# Mutating a minibinder against a glyoxalase-domain protein

The target was a glyoxalase/fosfomycin resistance/dioxygenase domain-containing protein from Alphaproteobacteria.

Target sequence: MKKWIGILLSAGAIVGCSTSIAPAVTESVVVEAPDANTQKFPTDLRRVSLIVDDIDESLKLYRDVLEFEVNYDAMVTMSGVALPAGEPGAQARLVLISSNDSWVGWIGLLQWIDPPLERNFAPDRMGIGDAILVFNTEKVDEHCEAAARLPGIKVTTEASNTTYPARGDGDPIVVRTCYLFDRDGYFMELNKVLDRDSYNEY

Starting binder sequence: GIDVAELDPDEENALVDVLIENGGMSIDPDSPLAQEVAAQIRELLASDDPEYRAKAKRLAGVAHQFGLRIDR

Every complex described here was modelled, and every binding outcome was predicted from those models, not measured.

## Helix 3 and the binder's tail

The first mutant combined H64L in helix 3 with R72A at the end of the binder's tail. With both in place, the binder was predicted to underperform its parent, meaning the best design so far, here the starting one. In the parent, binder H64 lay against target W103 and hydrogen-bonded through its backbone to target R46. Binder R72 also touched W103 and formed a salt bridge with target D44, though it sat near the like charge of target K40. The mutant could not be placed reliably on the target, and the cost could not be assigned to either mutation. Both were dropped.

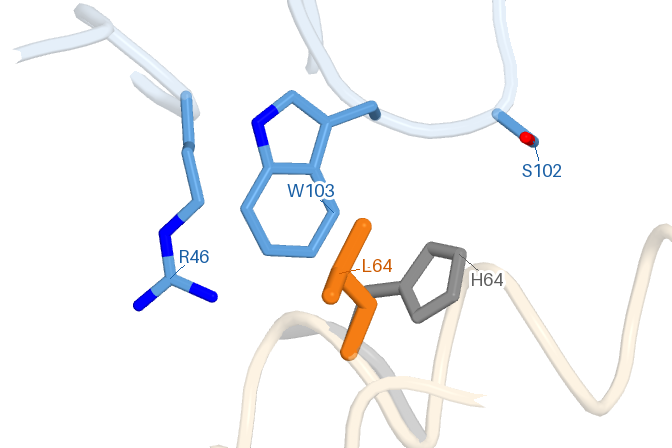
H64L laid onto the parent's pose, with the old side chain in gray, the new one in orange, and target R46, S102 and W103 in blue. Throughout, dashed lines are the polar contacts of just the one model drawn; a bond that most other predictions lack is treated as absent in the text.

In the starting binder, the tail mutation R69M boosted predicted binding. Methionine rested on target W103, as arginine had. Nearby, binder H64 gained a hydrogen bond to the W103 backbone, and binder Q65 came into contact with target R46. An uncharged, flexible side chain may have let this region settle more closely around the tryptophan. The mutant became the parent.

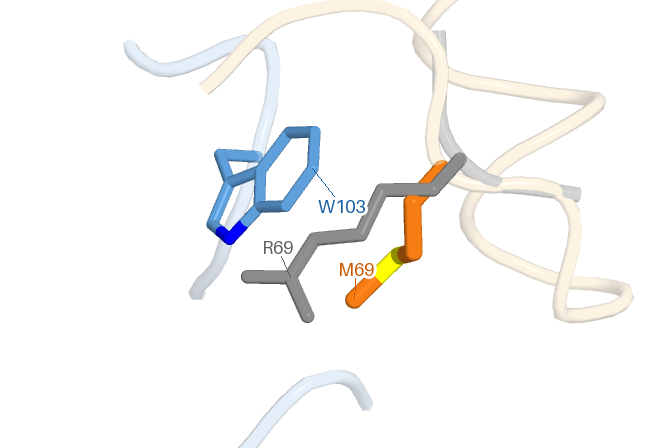
R69M beside target W103.

Applied together, K57L and V62Y in helix 3 were predicted to be highly detrimental to binding. Binder K57 had touched target S102, while binder V62 had nestled among target N71, Y72 and W106. No dependable pose emerged for the mutant. Tyrosine was plausibly too large for the space that valine filled, although replacing a lysine beside a polar loop residue could also have mattered. The parent was retained.

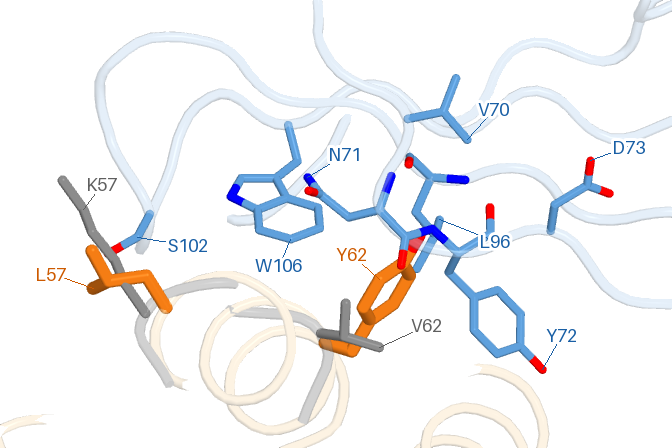
V62Y and K57L laid onto the parent's pose, near target N71, Y72, S102 and W106.

In comparison to the parent, the binder carrying G61M and H64F in helix 3 showed a gain in predicted affinity. Binder G61 had only grazed target S102 and W106, whereas methionine packed against both and against target W103. Binder F64 kept the histidine's packing with target R46 and W103 but gave up its hydrogen bonds.

The pose also moved. Binder M25 reached target M78 and L94, and the backbone of binder Q65 bonded to target R46. Binder K57, R58 and V62 lost their packing with target S102, N71 and W106, respectively. Burying more nonpolar surface around the tryptophans probably outweighed these losses, but neither mutation was tested alone. Both were carried forward.

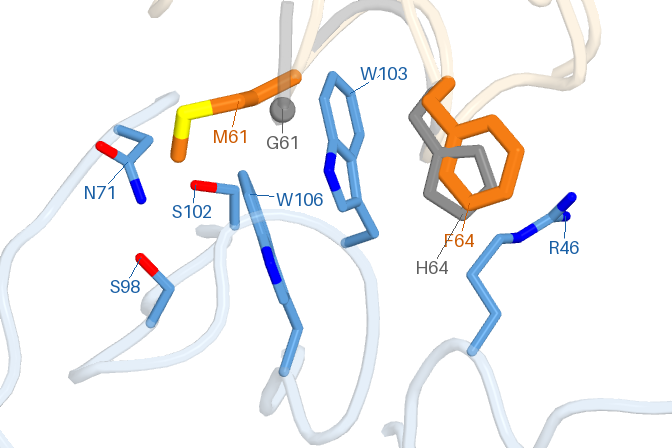
H64F and G61M among target R46, S102, W103 and W106.

Against this new parent, the mutant with V16N in helix 1 and F64E in helix 3 lost heavily on computed affinity. Binder V16 had leaned on target Y72, and binder F64 on target R46 and W103. The mutant's position on the target was uncertain. Both mutations put polar groups where nonpolar ones had met aromatic rings, so either could have been responsible. Any attraction between the glutamate and target R46 was evidently not enough to compensate, and the pair was discarded.

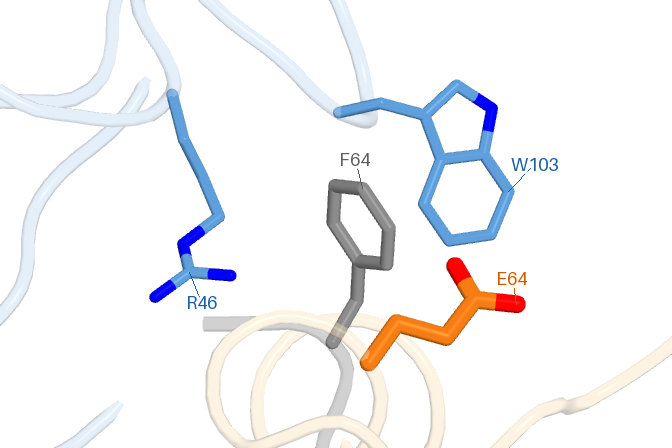
F64E laid onto the parent's pose, beside target R46 and W103.

With Q65S in helix 3, the binder appeared in the predictions to fall far short of the parent. Binder Q65 had packed against target R46, L96 and W106. Its side chain had hydrogen-bonded to target R47 and the W103 backbone, and its own backbone to target R46 and R47. The mutant gave no trustworthy pose. Serine can also form hydrogen bonds, but it was probably too short to reach the same partners or fill the same space. Glutamine stayed.

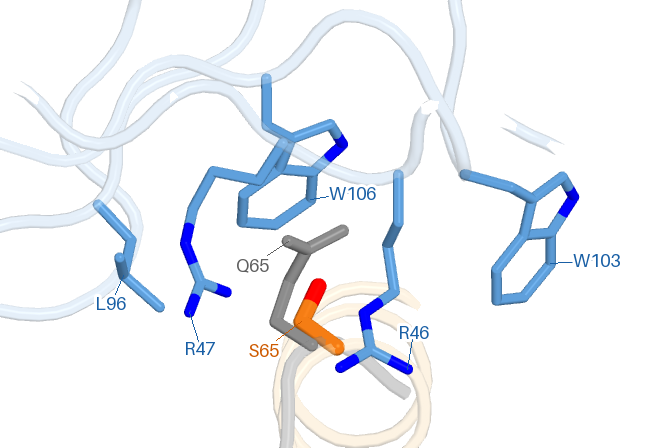
Q65S laid onto the parent's pose, among target R46, R47, L96, W103 and W106.

## Polar contacts along helix 1 and the loops

In this binder, N13D in helix 1 sharply reduced predicted binding. Binder N13 only brushed target N71, Y72 and D73 in the parent, although it had bonded to the D73 backbone in the starting design. The mutant could not be positioned with confidence. Aspartate has nearly the shape of asparagine, but it lacks the amide's hydrogen-bond donor and would bring a negative charge near target D73. Those differences may explain why such a light contact was so sensitive. The mutation was not kept.

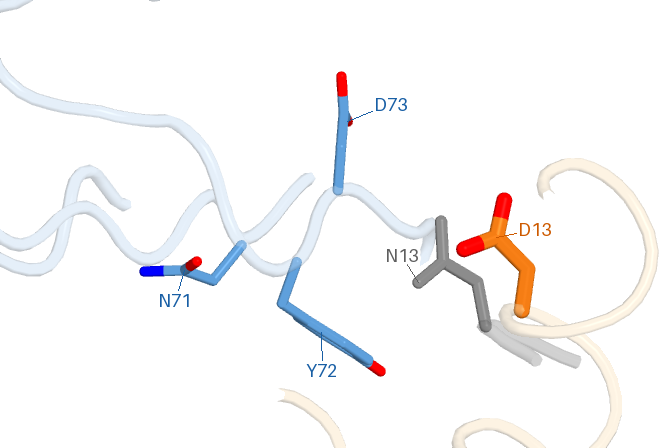
N13D laid onto the parent's pose, near target N71, Y72 and D73.

Applied to the binder's tail, R72H was predicted to be very harmful to binding. Binder R72 had formed a salt bridge with target D44, hydrogen-bonded to target Q39 and lain against target W103. No reliable pose was found for the mutant. Histidine is shorter and mostly uncharged at neutral pH, so it probably could not sustain the salt bridge. The earlier R72A had likewise removed both reach and charge. Arginine was retained.

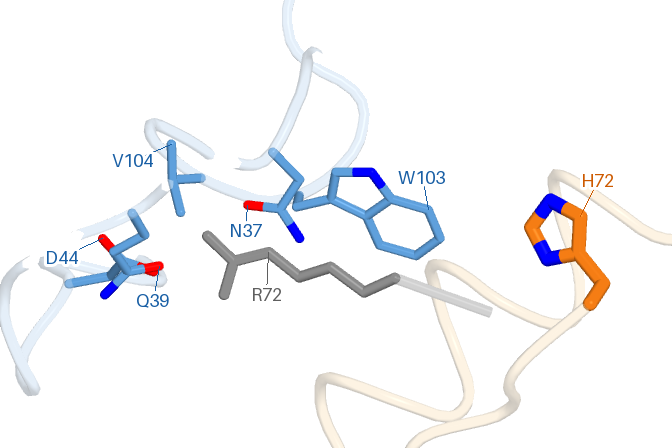
R72H laid onto the parent's pose, near target Q39, D44 and W103.

Compared with the parent, the binder carrying G23N, in the loop after helix 1, showed essentially no change in predicted affinity. The glycine's backbone had hydrogen-bonded to target S79. In the mutant the pose shifted, and asparagine made no lasting contact with the target. The contacts did not explain why losing that bond cost so little. The parent stood.

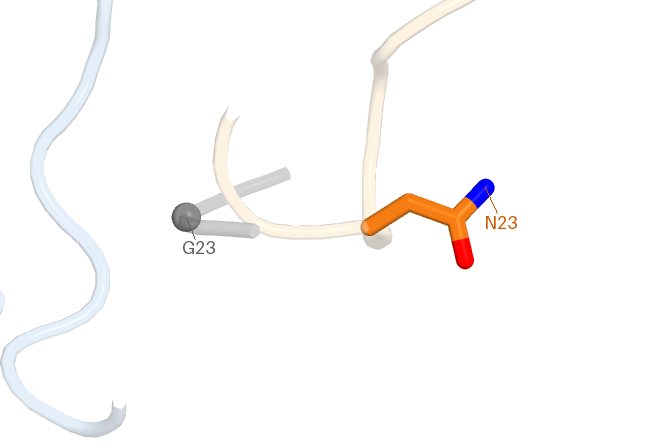
G23N, with the parent laid onto the mutant's pose and no target residue close enough to be drawn.

Against the parent, the D17T mutant in helix 1 won on predicted affinity by a wide margin. Binder D17 had made only glancing contact with target Y72 and M75, whereas threonine hydrogen-bonded to Y72. Binder N13 also gained packing against that tyrosine, while binder M25 lost touch with target M78. Aspartate had itself bonded to target Y72 in the starting design, so the advantage may have come from making this bond with a neutral side chain, which is less costly to shield from water. D17T was carried forward.

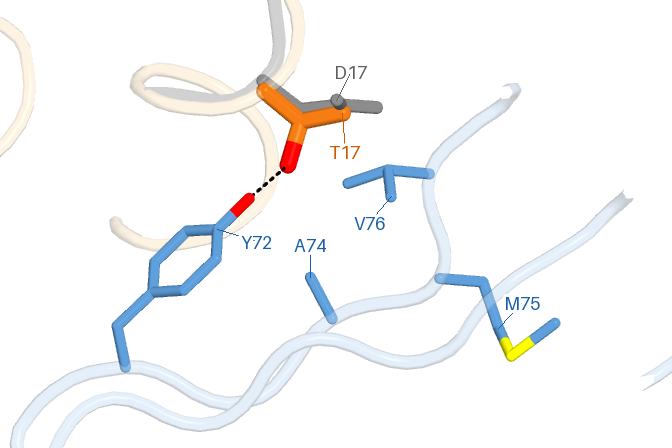
D17T near target Y72, A74, M75 and V76, with the parent laid onto the mutant's pose.

## Helix 2 and the target-facing sides of helices 1 and 3

With E43V in helix 2, the binder was predicted to roughly match the parent. Neither glutamate nor valine held a steady contact with the target, which fitted the neutral result. The pose did shift, and binder R58 lost a hydrogen bond to the backbone of target N71, with no evident penalty. The mutation was not adopted.

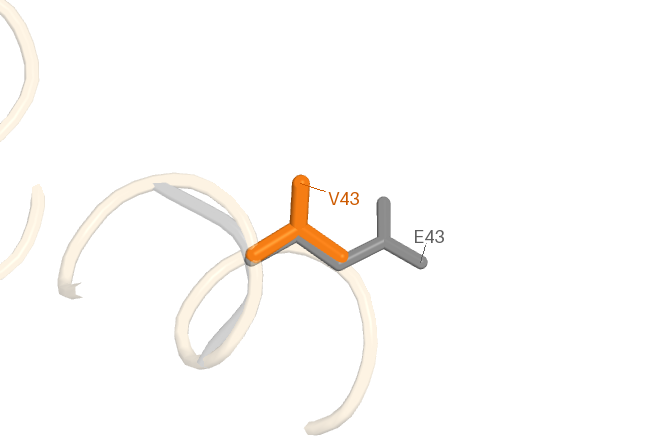
E43V, with the parent laid onto the mutant's pose and no target residue near enough to show.

In this binder, Q65H in helix 3 greatly reduced modelled binding. Histidine kept the backbone hydrogen bond to target R47 and the packing against target W106. It lost the glutamine's side-chain bonds to target R47 and W103, the backbone bond to target R46, and the packing with target R46, R47 and L96. As the pose moved, binder N13 lost its bond to target D73, and binder K57 left target W103. A rigid ring apparently could not reproduce the reach and bonding geometry of glutamine, which again stayed.

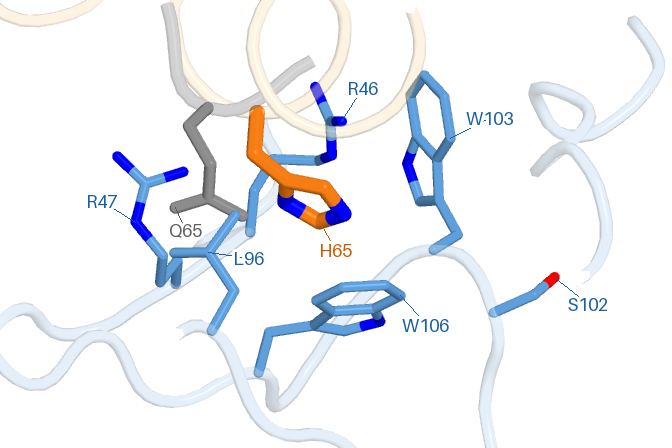
Q65H among target R46, R47, L96, W103 and W106, with the parent laid onto the mutant's pose.

Applied as a pair, N13Q in helix 1 and M61D in helix 3 were predicted to be strongly detrimental to binding. Binder Q13 preserved the asparagine's packing against target Y72 and its bond to the backbone of target D73. Binder D61 still touched target W106 but no longer reached S102 or W103. In the shifted pose, binder K57 lost contact with target W103, and binder R58 and Q65 lost hydrogen bonds to target N71 and R46, respectively. A short, charged side chain beside the tryptophans seemed the likelier cause, although M61D was not isolated. Neither mutation was kept.

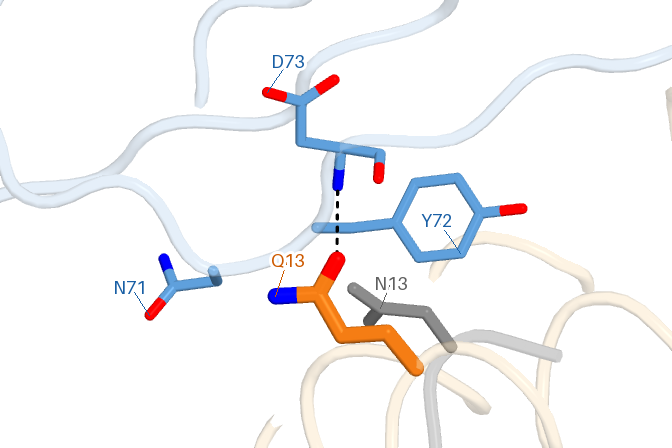
N13Q beside target N71, Y72 and D73.

In comparison to the parent, the binder carrying I41V in helix 2 and R58K in helix 3 gained computed affinity. Binder position 41 made no persistent contact with the target before or after. Binder K58 packed against target N71, where arginine had bonded to the backbone. Binder M25 regained target M78, while binder Q65 lost its backbone bond to target R46. These exchanges did not clearly explain the gain or show which mutation produced it. Both entered the parent.

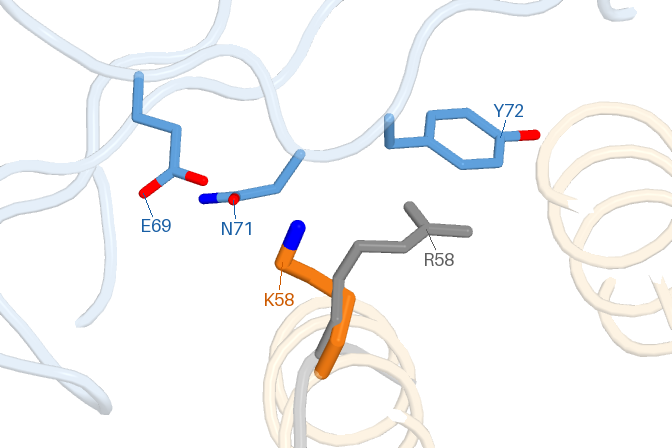
R58K beside target E69, N71 and Y72.

Against this updated parent, a repeat of N13D in helix 1 lost badly on predicted affinity. This time binder N13 had been packing against target Y72 and hydrogen-bonding to the backbone of target D73. Once more, the mutant had no reliable pose. The same result in a different parent strengthened the inference that this position needed a hydrogen-bond donor, tolerated negative charge poorly, or both. Asparagine was retained.

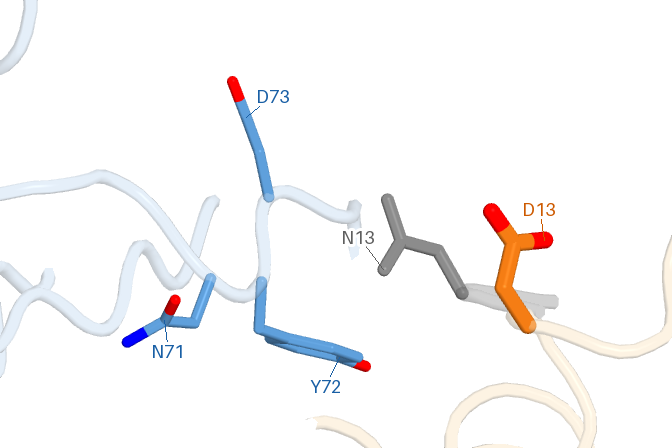
N13D laid onto the updated parent's pose, near target N71, Y72 and D73.

## The whole interface

The best design overall carried D17T, I41V, R58K, G61M, H64F and R69M. It was predicted to bind far better than the starting design, and its interface was modelled with confidence.

Final binder sequence: GIDVAELDPDEENALVTVLIENGGMSIDPDSPLAQEVAAQVRELLASDDPEYRAKAKKLAMVAFQFGLMIDR

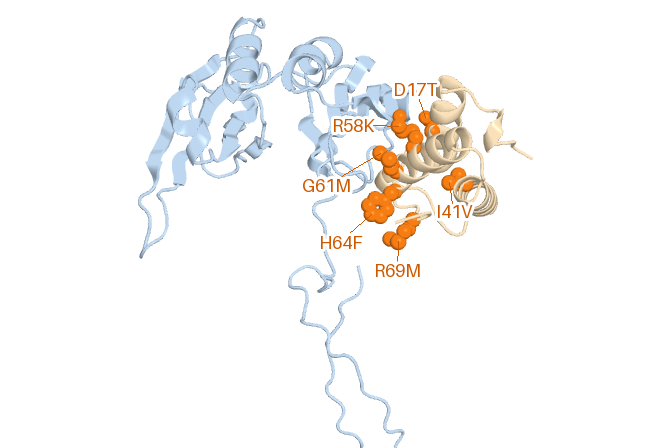
The final complex, with the target in pale blue, the binder in pale orange, and the side chains that differ from the start as orange spheres.

Around target R46, R47, W103 and W106, the predictions favored glutamine at binder position 65, where it combined packing with hydrogen bonds. They also favored methionine at 61 and phenylalanine at 64, judged as a pair, to cover the tryptophans. In the binder's tail, they favored arginine at 72, long and charged enough to pair with target D44. Methionine was preferred to arginine at 69, although it was not among the final interface contacts.

Along target N71 to D73, the predictions favored a neutral amide at binder position 13 and threonine's hydroxyl at 17. Binder V16, V62 and F66 supplied nonpolar packing around target Y72, though F66 was never varied. Binder K58 lay against target N71 and was supported only jointly with V41. Binder positions 23 and 43 tolerated the one substitution tried at each.

The changes most clearly disfavored in the binder were aspartate at 13, serine or histidine at 65, and histidine at 72. Paired mutants also argued, less directly, against acidic residues at 61 or 64, a polar residue at 16 and a bulky ring at 62. Overall, the predictions favored well-fitted nonpolar side chains against this target's aromatic rings, with polar groups placed where they could reach a specific partner.